# A nanobody against archaeal ribosomal protein L18e

Target, 50S ribosomal protein L18e: MYGTSNVNLRILIASLKKKSNFWKKVSELLSVPARKRITVNLGKLNDYKDGDIVVIPGKLVAGGQLDKKLTISCWRFSEAVLTKIKNSGSKVVSLHDLAMKDSNGNTLRLVA

Starting nanobody: EVQLVESGGGLVQAGGSLRLSCVASGITASLDFMAWYRQPPGNERDWVATIVFDDTILADSVKGRFTVSRDNAKNTLYLQMNSLEPEDTATYYCWDVENGIWGQGTLVTVSS

Modelled complex:
Amino acid sequence: MYGTSNVNLRILIASLKKKSNFWKKVSELLSVPARKRITVNLGKLNDYKDGDIVVIPGKLVAGGQLDKKLTISCWRFSEAVLTKIKNSGSKVVSLHDLAMKDSNGNTLRLVA
Amino acid sequence: EVQLVESGGGLVQAGGSLRLSCVASGITASLDFMAWYRQPPGNERDWVATIVFDDTILADSVKGRFTVSRDNAKNTLYLQMNSLEPEDTATYYCWDVENGIWGQGTLVTVSS
Repeated sequence: MYGTSNVNLRILIASLKKKSNFWKKVSELLSVPARKRITVNLGKLNDYKDGDIVVIPGKLVAGGQLDKKLTISCWRFSEAVLTKIKNSGSKVVSLHDLAMKDSNGNTLRLVA
Repeated sequence: EVQLVESGGGLVQAGGSLRLSCVASGITASLDFMAWYRQPPGNERDWVATIVFDDTILADSVKGRFTVSRDNAKNTLYLQMNSLEPEDTATYYCWDVENGIWGQGTLVTVSS
């Protein structure tokens, strides 16, 4: 499913650049070439606390298990990871929707 | 400026029920990104529930006993607490994730 998001990624990046320092940093991390963009295994998210809202400026993949109750936002989810997130009782929200509602990001956790 | 006012706390016997309210006010007040936390006496603030848009997540310790609901017309978030136990004794706070604002808290005491 690659390639169809290039225009949408550019639109997202442009919108985030106009927001707080948190979202500007997210936009910078997303602006790198795809091969350099971060990929995070799901199991890494266990480093956060129940109730955290976490932002991944890249791809989240299904490595490991999630034992925490989180709200998760990232650019790309693998299909396998979405199933694991649903089964863990955590929830997802798009970067666009999250940034529109919380333009500051002061309470959000950046996963980099 | 957003303000949050919790109410509904009090003294209740073990096994009882209480309904807490959190009224949000202010020009930018919304209930799209909210949370309930509680602080037991002499302890750190513990996460209870998160509300992100139409989704809710509850801590495992209260799942099946507590329910979150809201009335957007009244800008009020509710926490229905059933089957209360002495370990539920705490000051309960609502938290506006978007604005980073805590309410003043409402004390719940569960006697055995």

Numbering is sequential along each chain, not by an antibody scheme. All structures and binding effects here are computed, with no experimental measurement behind them.

The site spans target strands (I53, T71, K91, V93), a helix (D97, L98, K101) and nearby loops. The binder's CDR2 lies mainly on the strands, while CDR1 and CDR3 meet around target K101. Framework W47 rests on target D50, G51 and K69, and framework D60 forms a salt bridge with that lysine.

Replacements are always in the binder. Each mutant is compared with the parent sequence, the best design so far.

## CDR2 and CDR3 across the strands and helix

The first mutant combines V52T and I57M. In the parent, V52 packs against target T71, and I57 against target K69, S90 and K91. With these replacements, affinity will probably fall sharply. No reliable pose emerges; added polarity at 52 or a more flexible chain at 57 could be responsible.

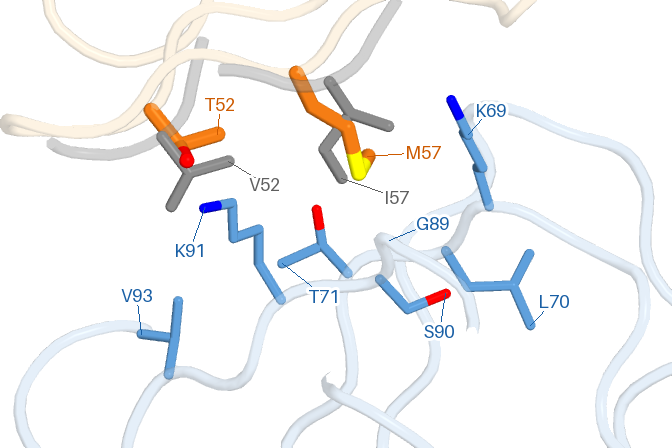
V52T and I57M near target K69, T71 and K91, with old side chains gray, new ones orange and target residues blue. In every panel, a dashed line is a polar contact in that particular model; the discussion ignores those that don't recur across predictions.

Next come T56V and E98L. T56 grazes target K91, and E98 in CDR3 lies against target K101 and D102. Affinity is estimated to be higher than the parent's, so both replacements carry forward. V56 still only grazes, while binder L98 keeps the K101 contact; both it and F33 lose touch with D102. Removing a negative charge beside that aspartate may help, though neither replacement is tested alone.

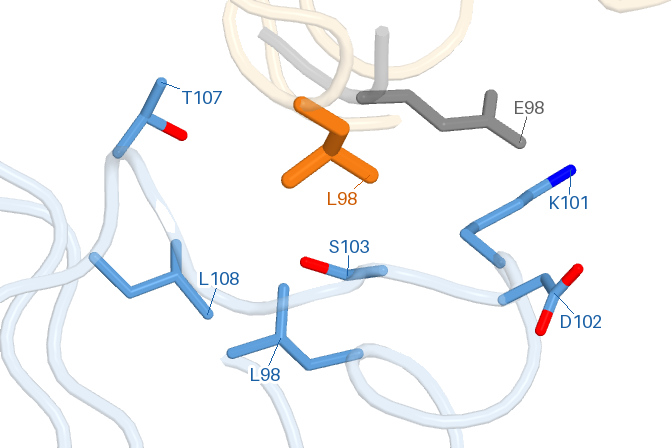
E98L beside target K101 and D102.

F53L and I57T change two CDR2 contacts: F53 covers target V93, D97 and K101, and I57 lies over target K69, S90 and K91. Predicted binding is greatly reduced. The model cannot place the binder reliably, perhaps because both side chains shrink at once.

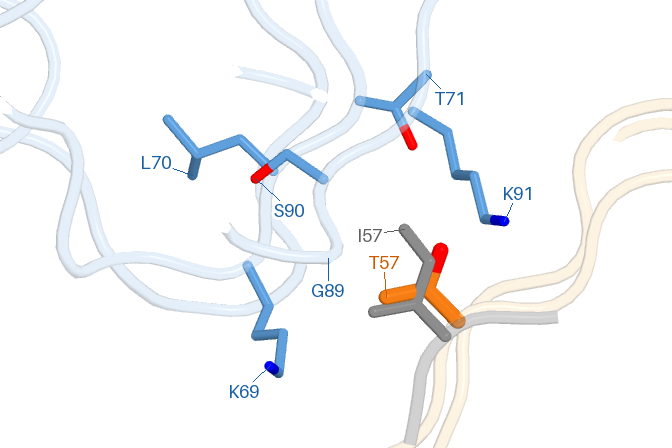
I57T near target K69, S90 and K91.

F53L is now paired with D55A, which removes an aspartate resting on target K91. The binder is expected to bind far worse. It has no settled pose, so the loss of the ring cannot be separated from the loss of the charge.

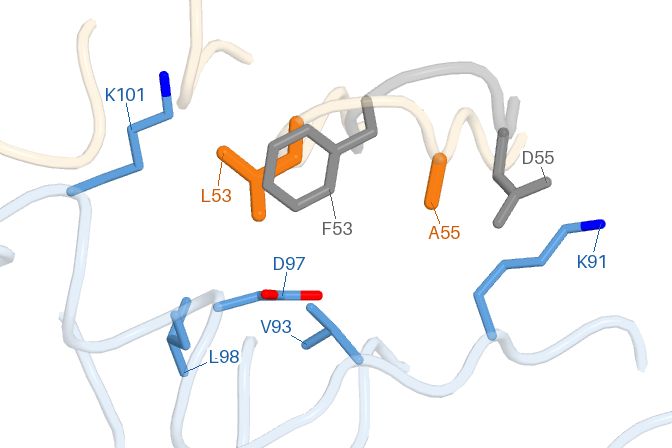
F53L and D55A near target K91, V93, D97 and K101.

Another mutant joins F53L to L58Y, where the leucine only brushes target K69. The pair weakens predicted binding. Y58 remains marginal, and L53 keeps target D97 but loses V93 and K101. Binder D32 and F33 also lose their salt bridge and packing, respectively, with K101. This suggests that the ring at 53 helps seat CDR1 against the helix.

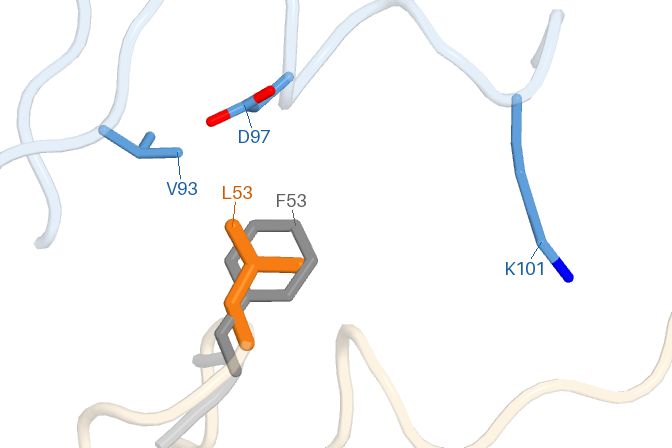
F53L beside target V93, D97 and K101.

F53Y and L98S replace two binder residues that touch target K101. Affinity will probably drop steeply. No dependable pose is found; each replacement puts a hydroxyl where nonpolar packing may be preferred.

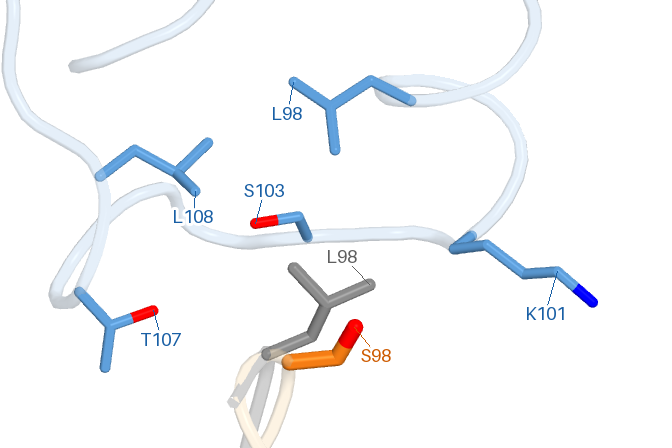
L98S near target K101 and T107, with the mutant laid onto the parent's pose.

I57T and L58Y alter neighbours that respectively pack on and brush target K69. Estimated affinity is far below the parent's. The binding position is uncertain, leaving no contacts to explain the drop.

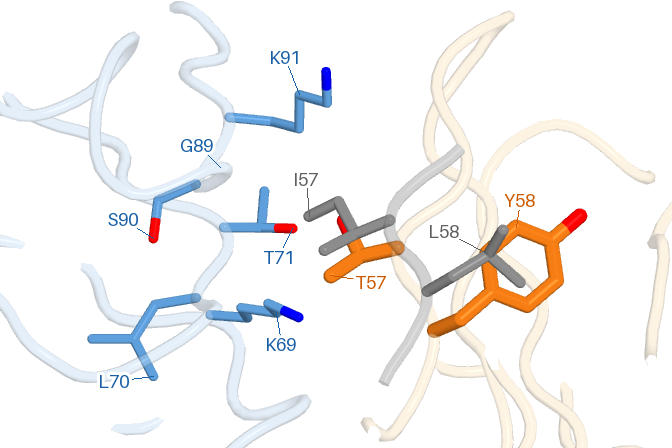
I57T and L58Y near target K69, S90 and K91.

F53L returns with V97I. In CDR3, V97 touches target I53 and makes a backbone hydrogen bond to target T107. Modelled binding is strongly reduced, with no trustworthy pose. Losing the ring is a likely contributor, and the extra bulk at 97 may add to the cost.

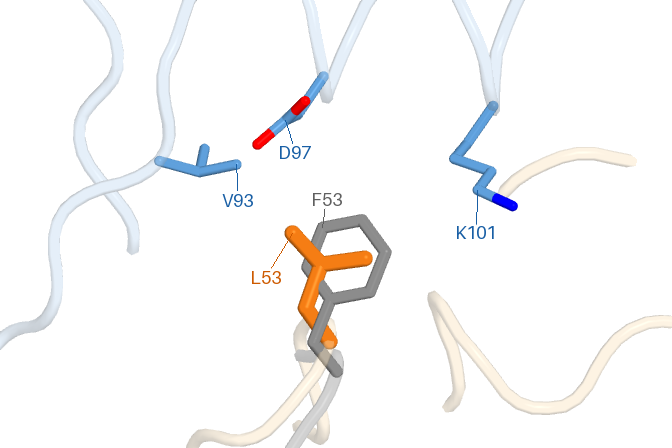
F53L near target V93, D97 and K101.

## The CDR1 edge and the CDR2 strand contact

T28G changes a CDR1 residue with no steady target contact, while I57T again shortens the side chain over target K69, S90 and K91. This mutant is expected to bind much worse, and its pose is unresolved. Glycine could loosen CDR1, but I57T has now appeared in three poor mutants of this parent.

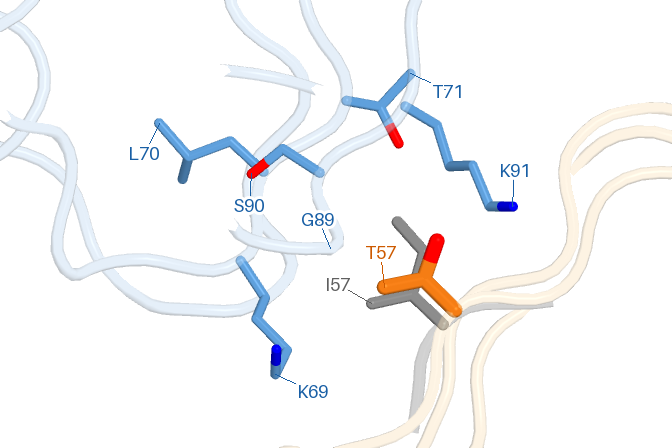
I57T beside target K69, S90 and K91.

I57N puts an amide at that same contact, together with L58Y at the fringe of target K69. The pair greatly weakens predicted binding. No clear pose forms, possibly because asparagine lacks isoleucine's branched, nonpolar surface.

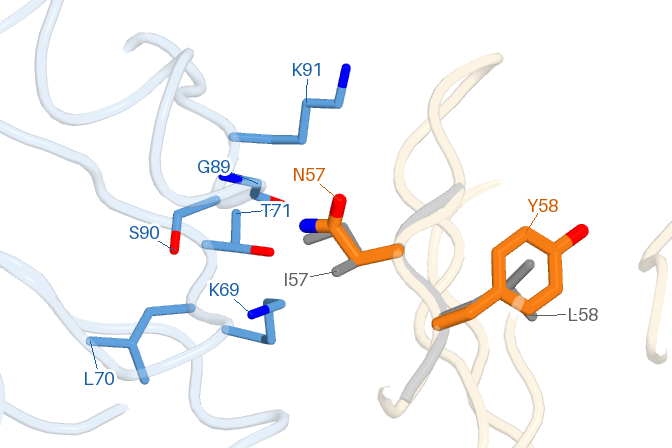
I57N and L58Y near target K69 and K91, with the mutant laid onto the parent's pose.

S30L and D32E both face target K101: S30 grazes it, while D32 packs against it and forms a salt bridge. Affinity will probably stay about the same, and the parent is kept. L30 remains peripheral and E32 preserves the bridge, suggesting that either acid can serve.

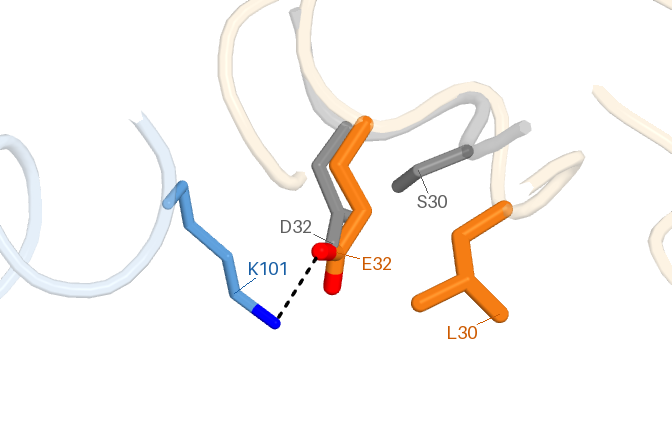
S30L and D32E beside target K101.

## The helix face and the flanking loops

F33T and L98I change binder F33, which packs on target I53, L98 and K101, and binder L98, which touches K101. Affinity is estimated to be much lower. The model finds no convincing pose. Threonine may be too short to cover this patch, though the altered branching at 98 could also matter.

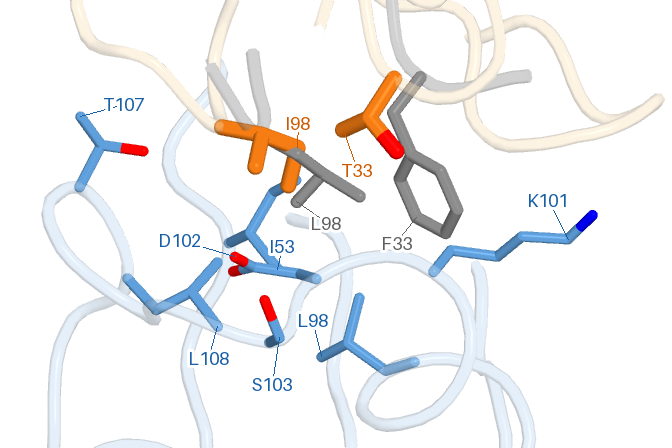
F33T and L98I near target I53, L98 and K101.

D55A, at the contact with target K91, is combined with G100N, where the CDR3 glycine skims target T107. Predicted binding is greatly reduced. A55 still touches K91 and N100 packs on T107, but binder V97 loses target I53. CDR3 may have shifted, although these contacts hardly explain so large a drop.

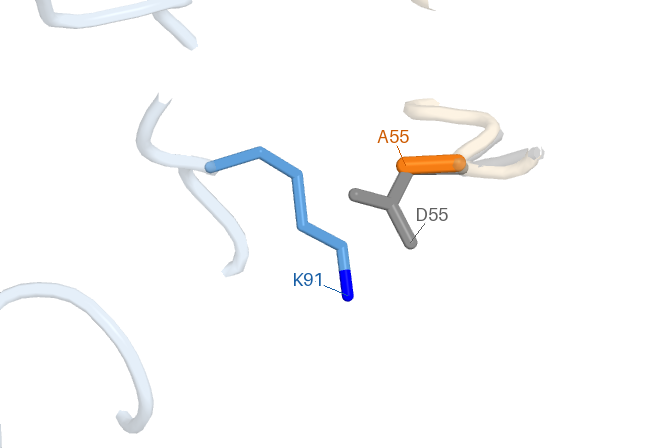
D55A beside target K91.

F33M and D55A replace the ring against target I53, L98 and K101 and the acid against target K91. The mutant is expected to bind better and becomes the parent. M33 keeps target L98 and K101 but leaves I53, while A55 keeps K91. CDR2 gains packing: V52 on target I53, F53 on target L98, and I57 on target L70. Flexible methionine may let CDR2 settle closer, but the gain belongs to the pair.

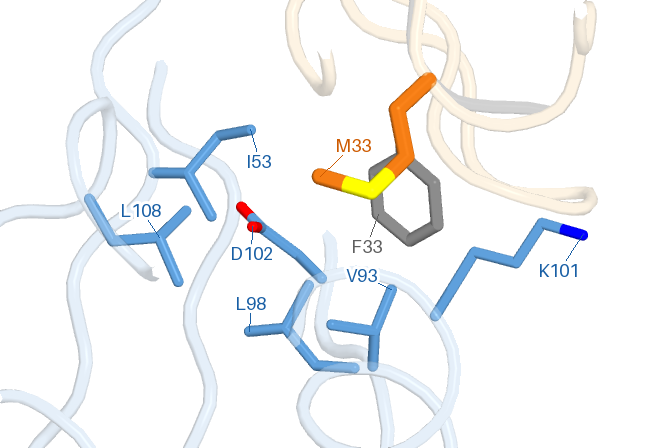
F33M among target I53, L98 and K101.

On this parent, I57T is paired with G100K. I57 now touches target K69, L70, S90 and K91, while G100 has no steady contact. The pair strengthens predicted binding and carries forward. T57 keeps only S90 and K91, and K100 brushes target N106. Binder S30 gains a hydrogen bond to target K101, and V97 exchanges its backbone hydrogen bond with target T107 for packing. The binder may have reseated slightly, and the effect of I57T appears to depend on the surrounding sequence.

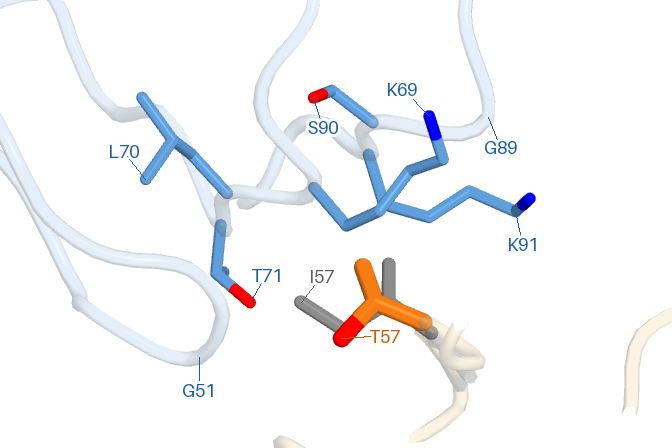
I57T near target K69, S90 and K91.

T57H and K100R enlarge the residues resting on target S90 and K91 and brushing target N106, respectively. Affinity will probably decrease sharply. No reliable pose remains; histidine may fit poorly at 57, though arginine's part is unknown.

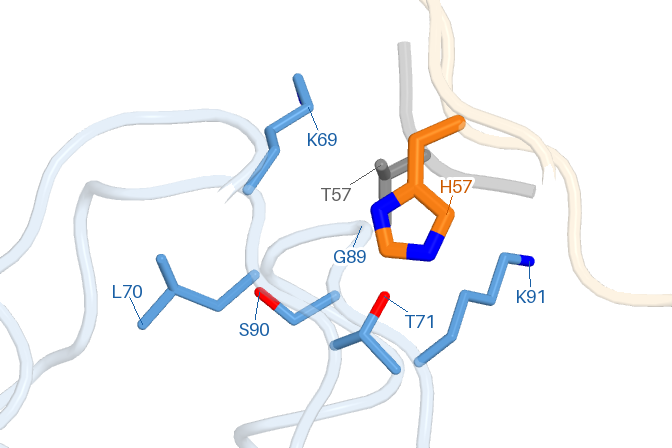
T57H near target S90 and K91.

## What the target favors

The best design carries F33M, D55A, T56V, I57T, E98L and G100K. It has a confidently modelled interface and is predicted to bind far better than the starting nanobody.

Its sequence: EVQLVESGGGLVQAGGSLRLSCVASGITASLDMMAWYRQPPGNERDWVATIVFDAVTLADSVKGRFTVSRDNAKNTLYLQMNSLEPEDTATYYCWDVLNKIWGQGTLVTVSS

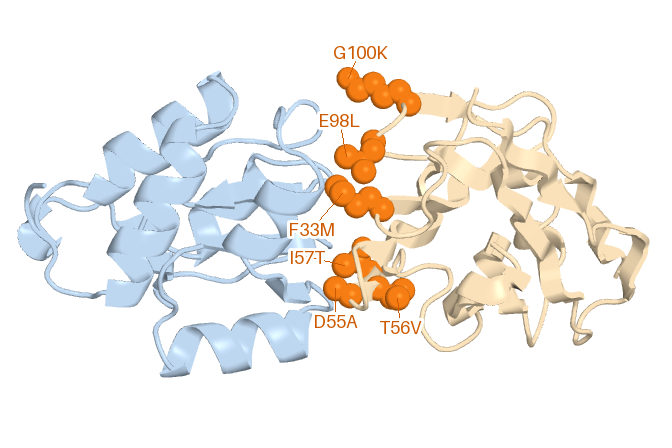
The whole complex, with the target pale blue, the binder pale orange and side chains that differ from the start as orange spheres.

The predictions favor phenylalanine at binder position 53, spanning target V93, D97, L98 and K101, beside a valine at 52 on target I53, T71 and V93. Every mutant that replaces either residue fares worse, though always with a second change.

Around target K101, they favor an acid at binder 32, a hydrogen-bonding serine at 30 and a sizeable nonpolar residue at 33. In CDR3, the best model has V97 on target T107 and leucine at 98, now touching target D102. Framework W47 and D60 hold target K69 through packing and a salt bridge; neither is varied.

Near target S90 and K91, they favor a compact, beta-branched residue at binder 57. Threonine there and alanine at 55 help only in certain combinations, both involving M33. The predictions discourage methionine, asparagine or histidine at 57, tyrosine at 58 and small polar residues at 33 or 98, although each of these is seen only in a paired replacement.